# A minibinder for a Methylobacterium DUF2845 protein

The target is a DUF2845 domain-containing protein from Methylobacterium.

Target sequence: MRAVWKARRRKPLSLKYGSADIADRILSGRMWEGMTAEMLRDSWGDPTHVRRQLHKTRTTEIWRYVRTGRTRLGNRIIIENGVVVGFEHP

Starting binder sequence: MSKETLAEVLEVIEAVISGASSVSRTLPDGTVITATRVLKPSGDKVLRIRIIGSNMSISEEDLERIEKLVERAMEELGLDSVILDFRRLR

Nothing here was measured in an experiment: all structures and binding effects are computational predictions.

## The binder's fourth strand and its surroundings

The first mutant combines Asp80→Leu and Ile83→Lys. The binder's Asp80, in a loop, only grazes the target's Leu54 and His55, while Ile83, on the fourth strand, rests against the target's Arg51 and Gln53. This form of the binder is predicted to grip the target less tightly, so the starting sequence remains the working design, the best so far and the basis for further edits. The mutant has no reliably modelled position on the target. Lys83 may be repelled by the target's Arg51, although the edit at 80 could also be responsible.

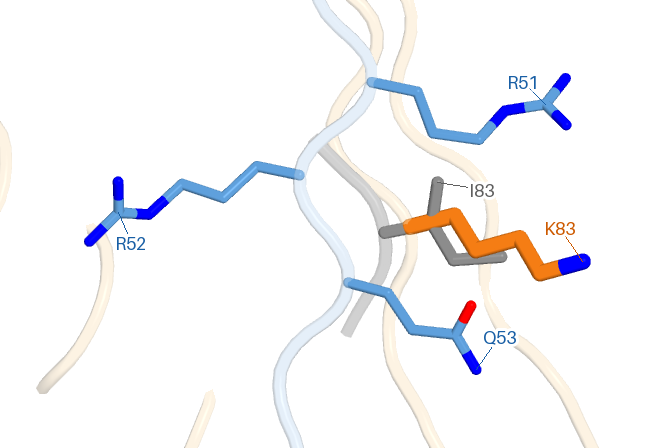
Ile83→Lys beside the target's Arg51, Arg52 and Gln53, with the old side chain gray, the new one orange and target residues blue. Each close-up shows one of several predicted models, with close polar atoms joined by dashes; the text counts only contacts that most of the models share.

Met74→Leu and Phe86→Leu come next. Met74, on the binder's second helix, touches the target's His55; Phe86 lies against the target's Val50 and shares a backbone hydrogen bond with it. The mutant's predicted grip is about the same as before, and neither edit is kept. Leu74 meets the target's Lys56 instead, and Leu86 retains only the backbone bond. The binder's Glu67 loses its contacts, but its Met56 reaches the target's His49 and Val50 and its Val70 reaches Leu54, which may compensate.

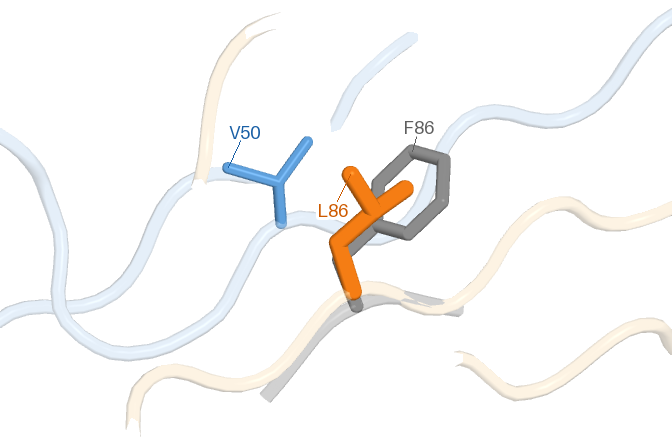
Phe86→Leu with the target's Val50.

Glu67→Phe is paired with Arg90→Tyr. Glu67, also on the second helix, forms a salt bridge with the target's Arg52 and touches Leu54, whereas the terminal Arg90 has no lasting contact. The result is a looser predicted binder than the working design, and it is set aside. Its placement on the target is uncertain. Phenylalanine cannot form the salt bridge, a plausible cost, but the two edits are not tested separately.

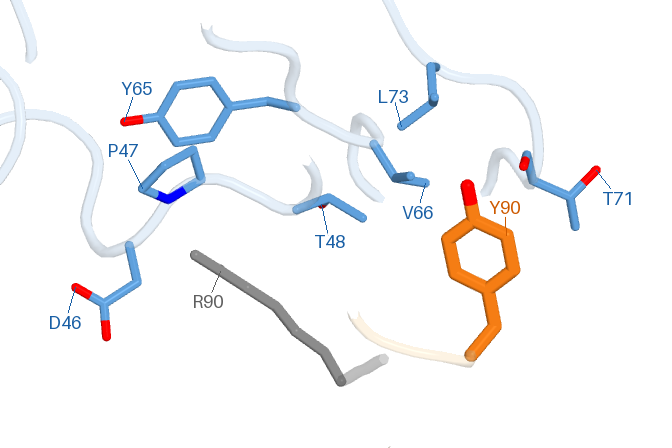
Arg90→Tyr, laid onto the earlier design's pose, near the target's Asp46, Pro47, Thr48, Tyr65, Val66, Thr71 and Leu73.

Arg88→Tyr alters a binder residue whose backbone hydrogen-bonds to the target's Thr48. The Tyr88 form is predicted to hold the target less tightly and is dropped. No dependable arrangement of the complex emerges. Tyrosine could make the same backbone bond, so that contact does not explain the loss; arginine's charge may suit the target's nearby Asp46.

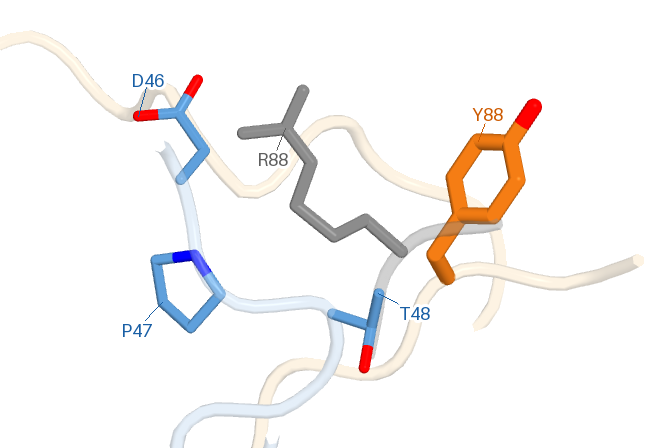
Arg88→Tyr near the target's Asp46, Pro47 and Thr48.

Leu84→Gln and Asp85→Tyr change neighbours in the fourth strand. Leu84 bonds to the backbone of the target's Arg52 and leans on Arg52 and Leu54; Asp85 touches and hydrogen-bonds to the target's His49. The mutant's computed grip is no tighter or looser, and the working design stands. Gln84 keeps the backbone bond and the Leu54 contact while adding a hydrogen bond to Arg52. Tyr85 turns to the target's Arg51, and the binder's Leu63 leaves Arg52. These exchanges appear to balance.

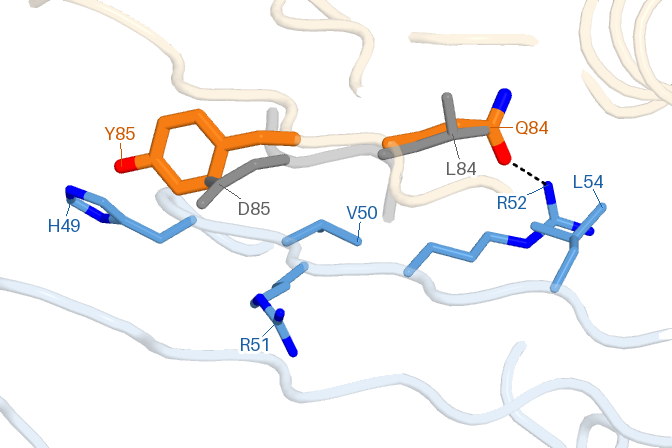
Leu84→Gln and Asp85→Tyr with the target's His49, Val50, Arg51, Arg52 and Leu54.

## Around the target's Arg52, Leu54 and His55

Glu67→Asp shortens the binder's acidic side chain that pairs with the target's Arg52 and touches Leu54. The resulting binder is predicted to be tighter than the working design, and Asp67 is carried forward. Both contacts persist, while the binder's Arg87 stops resting on the target's His49. The contacts alone do not account for the gain. With one fewer rotatable bond, aspartate may give up less freedom in forming the same salt bridge.

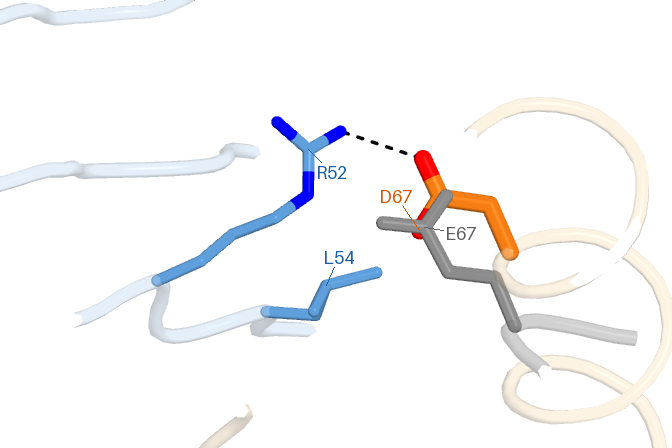
Glu67→Asp with the target's Arg52 and Leu54.

Val82→Trp enlarges a binder residue that shares a backbone hydrogen bond with the target's Leu54. The Trp82 form is expected to grip about as tightly, and valine stays. The indole ring settles against the target's Arg52 and Leu54, the backbone bond survives, and the binder's Ser57 meets the target's Asp46. However, the binder's Asp67 leaves Leu54, Met74 leaves His55, and Ser81 loses its hydrogen bond to the target's Gln53. The ring seems to gain contact at its neighbours' expense.

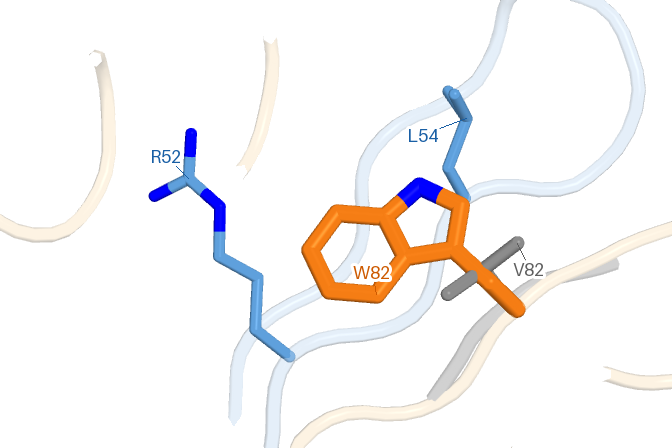
Val82→Trp with the target's Arg52 and Leu54.

Met74→Trp and Ser81→His replace two binder residues that touch the target's His55; Ser81 also contacts and hydrogen-bonds to the target's Gln53. This mutant's predicted grip is looser than before, and it is not retained. Trp74 spreads across the target's Leu54, His55 and Lys56, and His81 hydrogen-bonds to His55 instead of Gln53. The binder's Val82 gains side-chain contact with Leu54 as Asp67 loses it. Two larger rings may crowd this end of the interface, despite touching more of it.

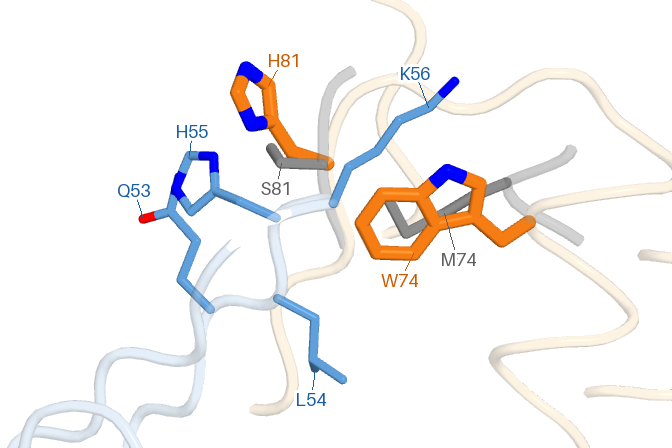
Ser81→His and Met74→Trp with the target's Gln53, Leu54, His55 and Lys56.

Val70→Ala comes with Phe86→Trp. The binder's helical Val70 only brushes the target's Leu54, and Phe86 meets the target's Val50 through both backbone and ring. Together the edits give a tighter predicted binder, and both enter the working design. Ala70 remains marginal, while Trp86 keeps the Val50 contacts and extends to the target's Arg52. The binder's Leu84 comes off Arg52, and Met74 now reaches Leu54. The wider ring could help, or the smaller alanine could let the helix settle closer; this mutant cannot distinguish the two.

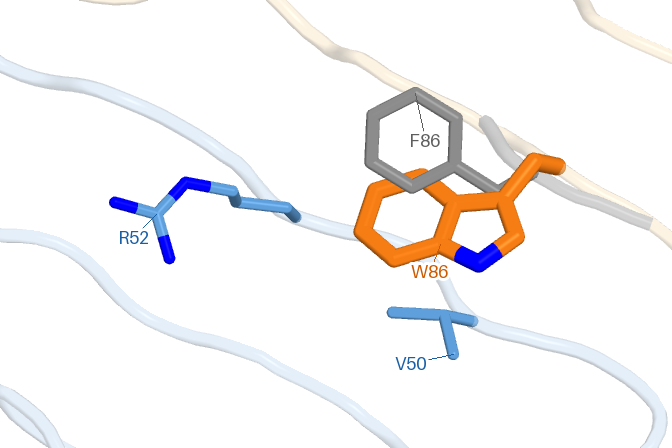
Phe86→Trp with the target's Val50 and Arg52.

## Along the paired strands and the adjoining helix

Ile83→Leu and Asp85→Asn are conservative edits to binder residues that contact the target's Arg51 and Gln53, and its His49, respectively. This form is predicted to grip just as tightly and is not adopted. Leu83 keeps isoleucine's partners, but Asn85 loses His49 and only skims the target's Val50 and Arg51. The binder's Glu60 gains a salt bridge to the target's Arg41, Leu84 regains Arg52 and Trp86 touches Thr48, while Arg88 loses a hydrogen bond to the backbone of the target's Asp46. Gains and losses apparently cancel.

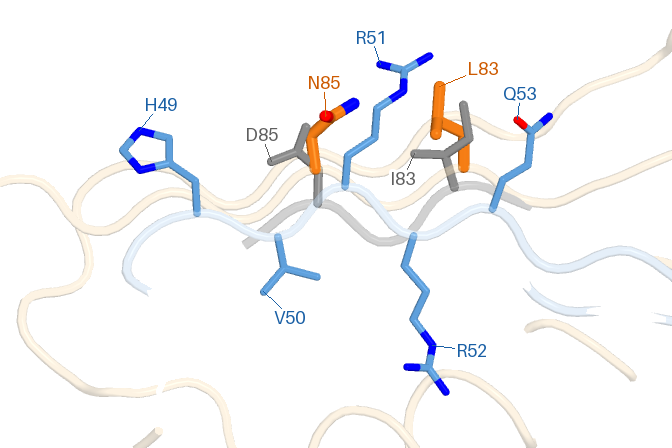
Ile83→Leu and Asp85→Asn with the target's His49, Val50, Arg51, Arg52 and Gln53.

Asp67→Glu restores the longer acid, alongside Leu84→Val. The binder's Asp67 forms a salt bridge with the target's Arg52 and touches Leu54, and Leu84 bonds to the Arg52 backbone. The mutant's modelled grip is looser than before, so Asp67 and Leu84 stay. Glu67 still makes the salt bridge and lies against both target residues, and Val84 keeps the backbone bond. The loss agrees with the earlier preference for aspartate, though valine may contribute.

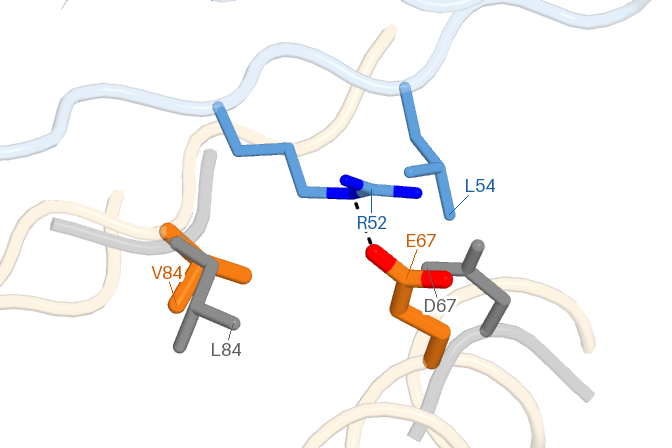
Asp67→Glu and Leu84→Val with the target's Arg52 and Leu54.

Asp85→Val, made alone, removes the binder's carboxylate that hydrogen-bonds to the target's His49. The product is predicted to bind as tightly as the working design, which is left unchanged. Val85 rests on the target's His49 and Arg51 without that bond. Taken with the tyrosine and asparagine mutants, this suggests that the hydrogen bond is dispensable.

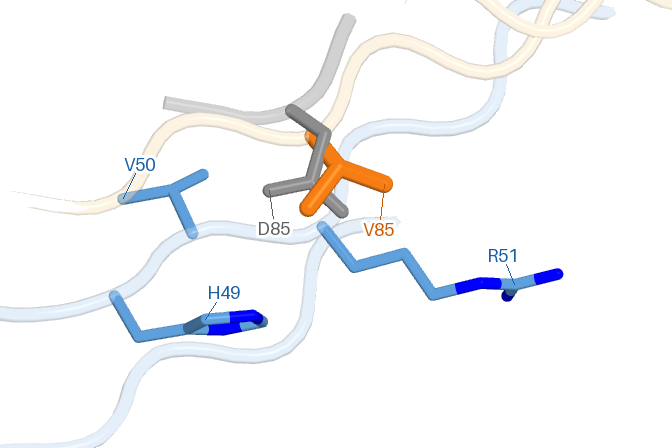
Asp85→Val with the target's His49, Val50 and Arg51.

Lys40→Arg accompanies Met74→Gln. Lys40, on the binder's second strand, sits near the like-charged Arg51 of the target, and Met74 lies against the target's Leu54 and His55. This form is computed to grip less tightly and is discarded. Arg40 leaves the two positive charges close together, and Gln74 hardly reaches either of methionine's partners, although the binder's Leu84 regains Arg52. Lost nonpolar contact at 74 is a likely cause, but an effect of Arg40 cannot be excluded.

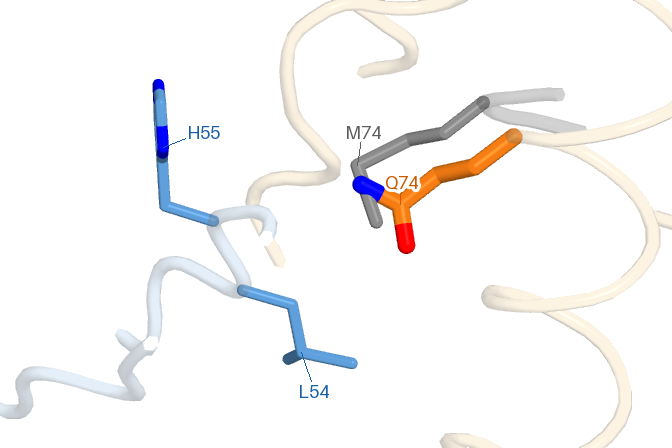
Met74→Gln with the target's Leu54 and His55.

## The target's Val50 and the neighbouring surface

Val38→Asn is combined with Trp86→Phe. The binder's Val38, on the second strand, makes no persistent contact, while Trp86 covers the target's Val50 and Arg52. The mutant's predicted grip is no tighter or looser, and neither edit is taken up. Asn38 also stays clear of the target. Phe86 keeps its Val50 contacts and gives up Arg52, which the binder's Leu84 touches again. Tryptophan thus seems unnecessary, hinting that Ala70 mattered in the earlier gain.

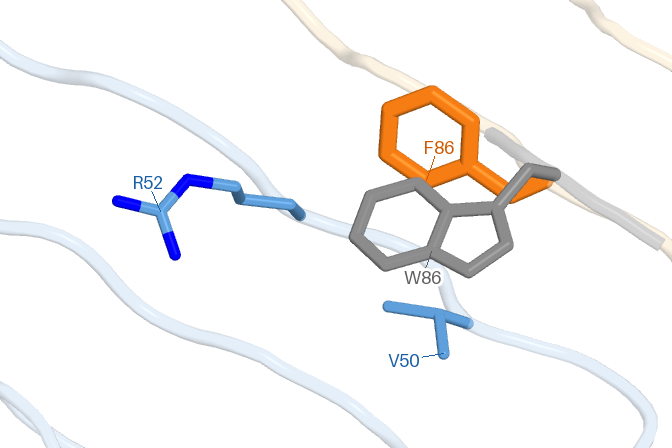
Trp86→Phe with the target's Val50 and Arg52.

Gly53→Leu is now tested with the same Trp86→Phe edit. Gly53, on the binder's third strand, has no regular contact with the target, and Trp86 still spans the target's Val50 and Arg52. The resulting binder is predicted to be tighter, and both edits are carried forward. Phe86 holds only Val50, and Leu53 remains out of contact. The binder's nearby Met56, however, gains a backbone hydrogen bond to the target's Arg41 and settles on Pro47 and His49. The binder's Asp85 stops resting on His49, and Arg88 loses its bond to the target's Asp46. Since Phe86 brought no gain alongside Asn38, Leu53 is the likelier cause, perhaps by replacing a flexible glycine and steadying the loop that carries Met56.

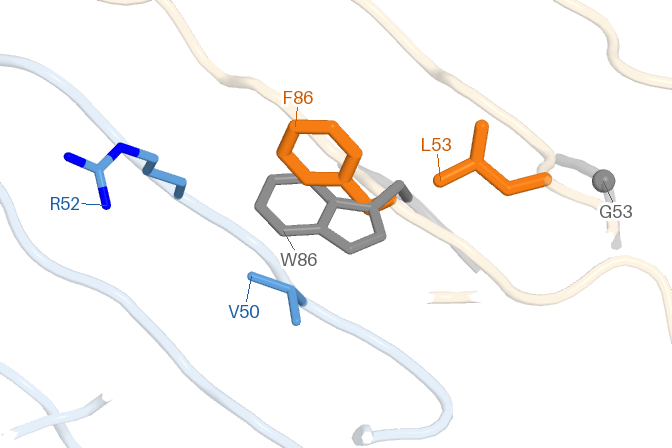
Trp86→Phe and Gly53→Leu, shown with the target's Val50 and Arg52.

Glu60→Arg and Leu63→Ala both lie on the binder's second helix. Glu60 is close to the target's Glu38, another acid, and Leu63 touches the target's Arg52. This form is predicted to grip about as tightly, so the working design is retained. Arg60 turns the like-charge pairing into a salt bridge with Glu38, but Ala63 falls short of the target and the binder's Met56 leaves Val50. Better charge matching may be offset by poorer packing.

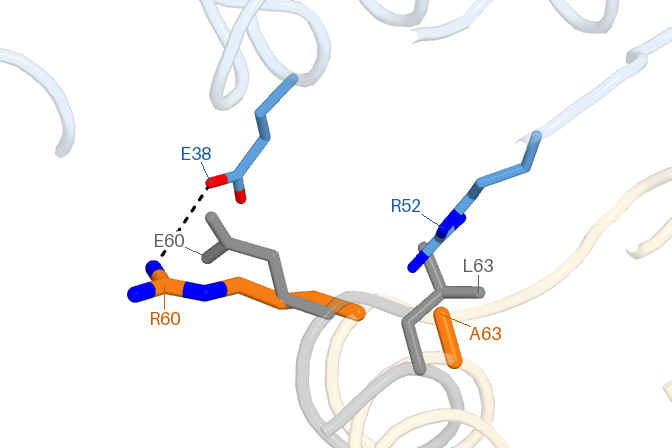
Glu60→Arg and Leu63→Ala with the target's Glu38 and Arg52.

## The complete interface

The best design overall carries Gly53→Leu, Glu67→Asp and Val70→Ala, with position 86 back at phenylalanine. It is predicted to bind far better than the starting design, and its interface is modelled with confidence.

Final binder sequence: MSKETLAEVLEVIEAVISGASSVSRTLPDGTVITATRVLKPSGDKVLRIRIILSNMSISEEDLERIDKLAERAMEELGLDSVILDFRRLR

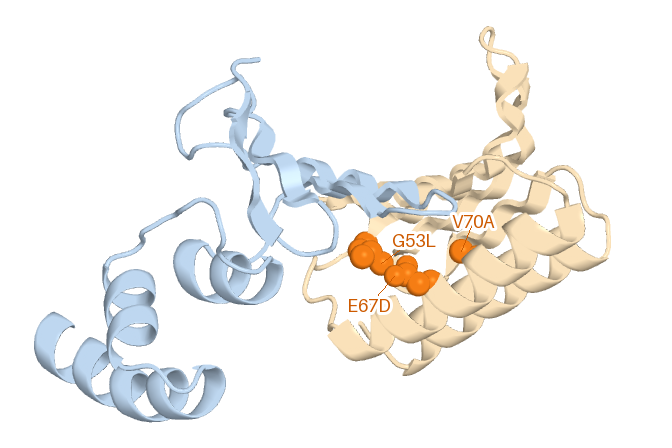
The final complex, with the target pale blue, the binder pale orange and side chains that differ from the start as orange spheres.

The predictions favor a binder that pairs a strand with the target's, through backbone hydrogen bonds from binder positions 82, 84, 86 and 88 to the target's Leu54, Arg52, Val50 and Thr48. Along that strand, isoleucine or leucine suits 83, phenylalanine or tryptophan suits 86, and arginine is preferred to tyrosine at 88. Position 85 is permissive.

Beside the strand, the models favor a short acid at binder position 67 facing the target's Arg52, and methionine at 74 against Leu54 and His55. Alanine at 70 and leucine at 53 accompany predicted gains and may act indirectly, the latter by helping the binder's Met56 lie across the target's Asp46, Pro47, His49 and Val50.

On the evidence of paired edits, the predictions argue against lysine at binder position 83 near the target's Arg51, phenylalanine in place of the acid at 67, glutamine at 74, and bulky rings at both 74 and 81. Extra contacts tend to bring no predicted benefit when they displace existing ones.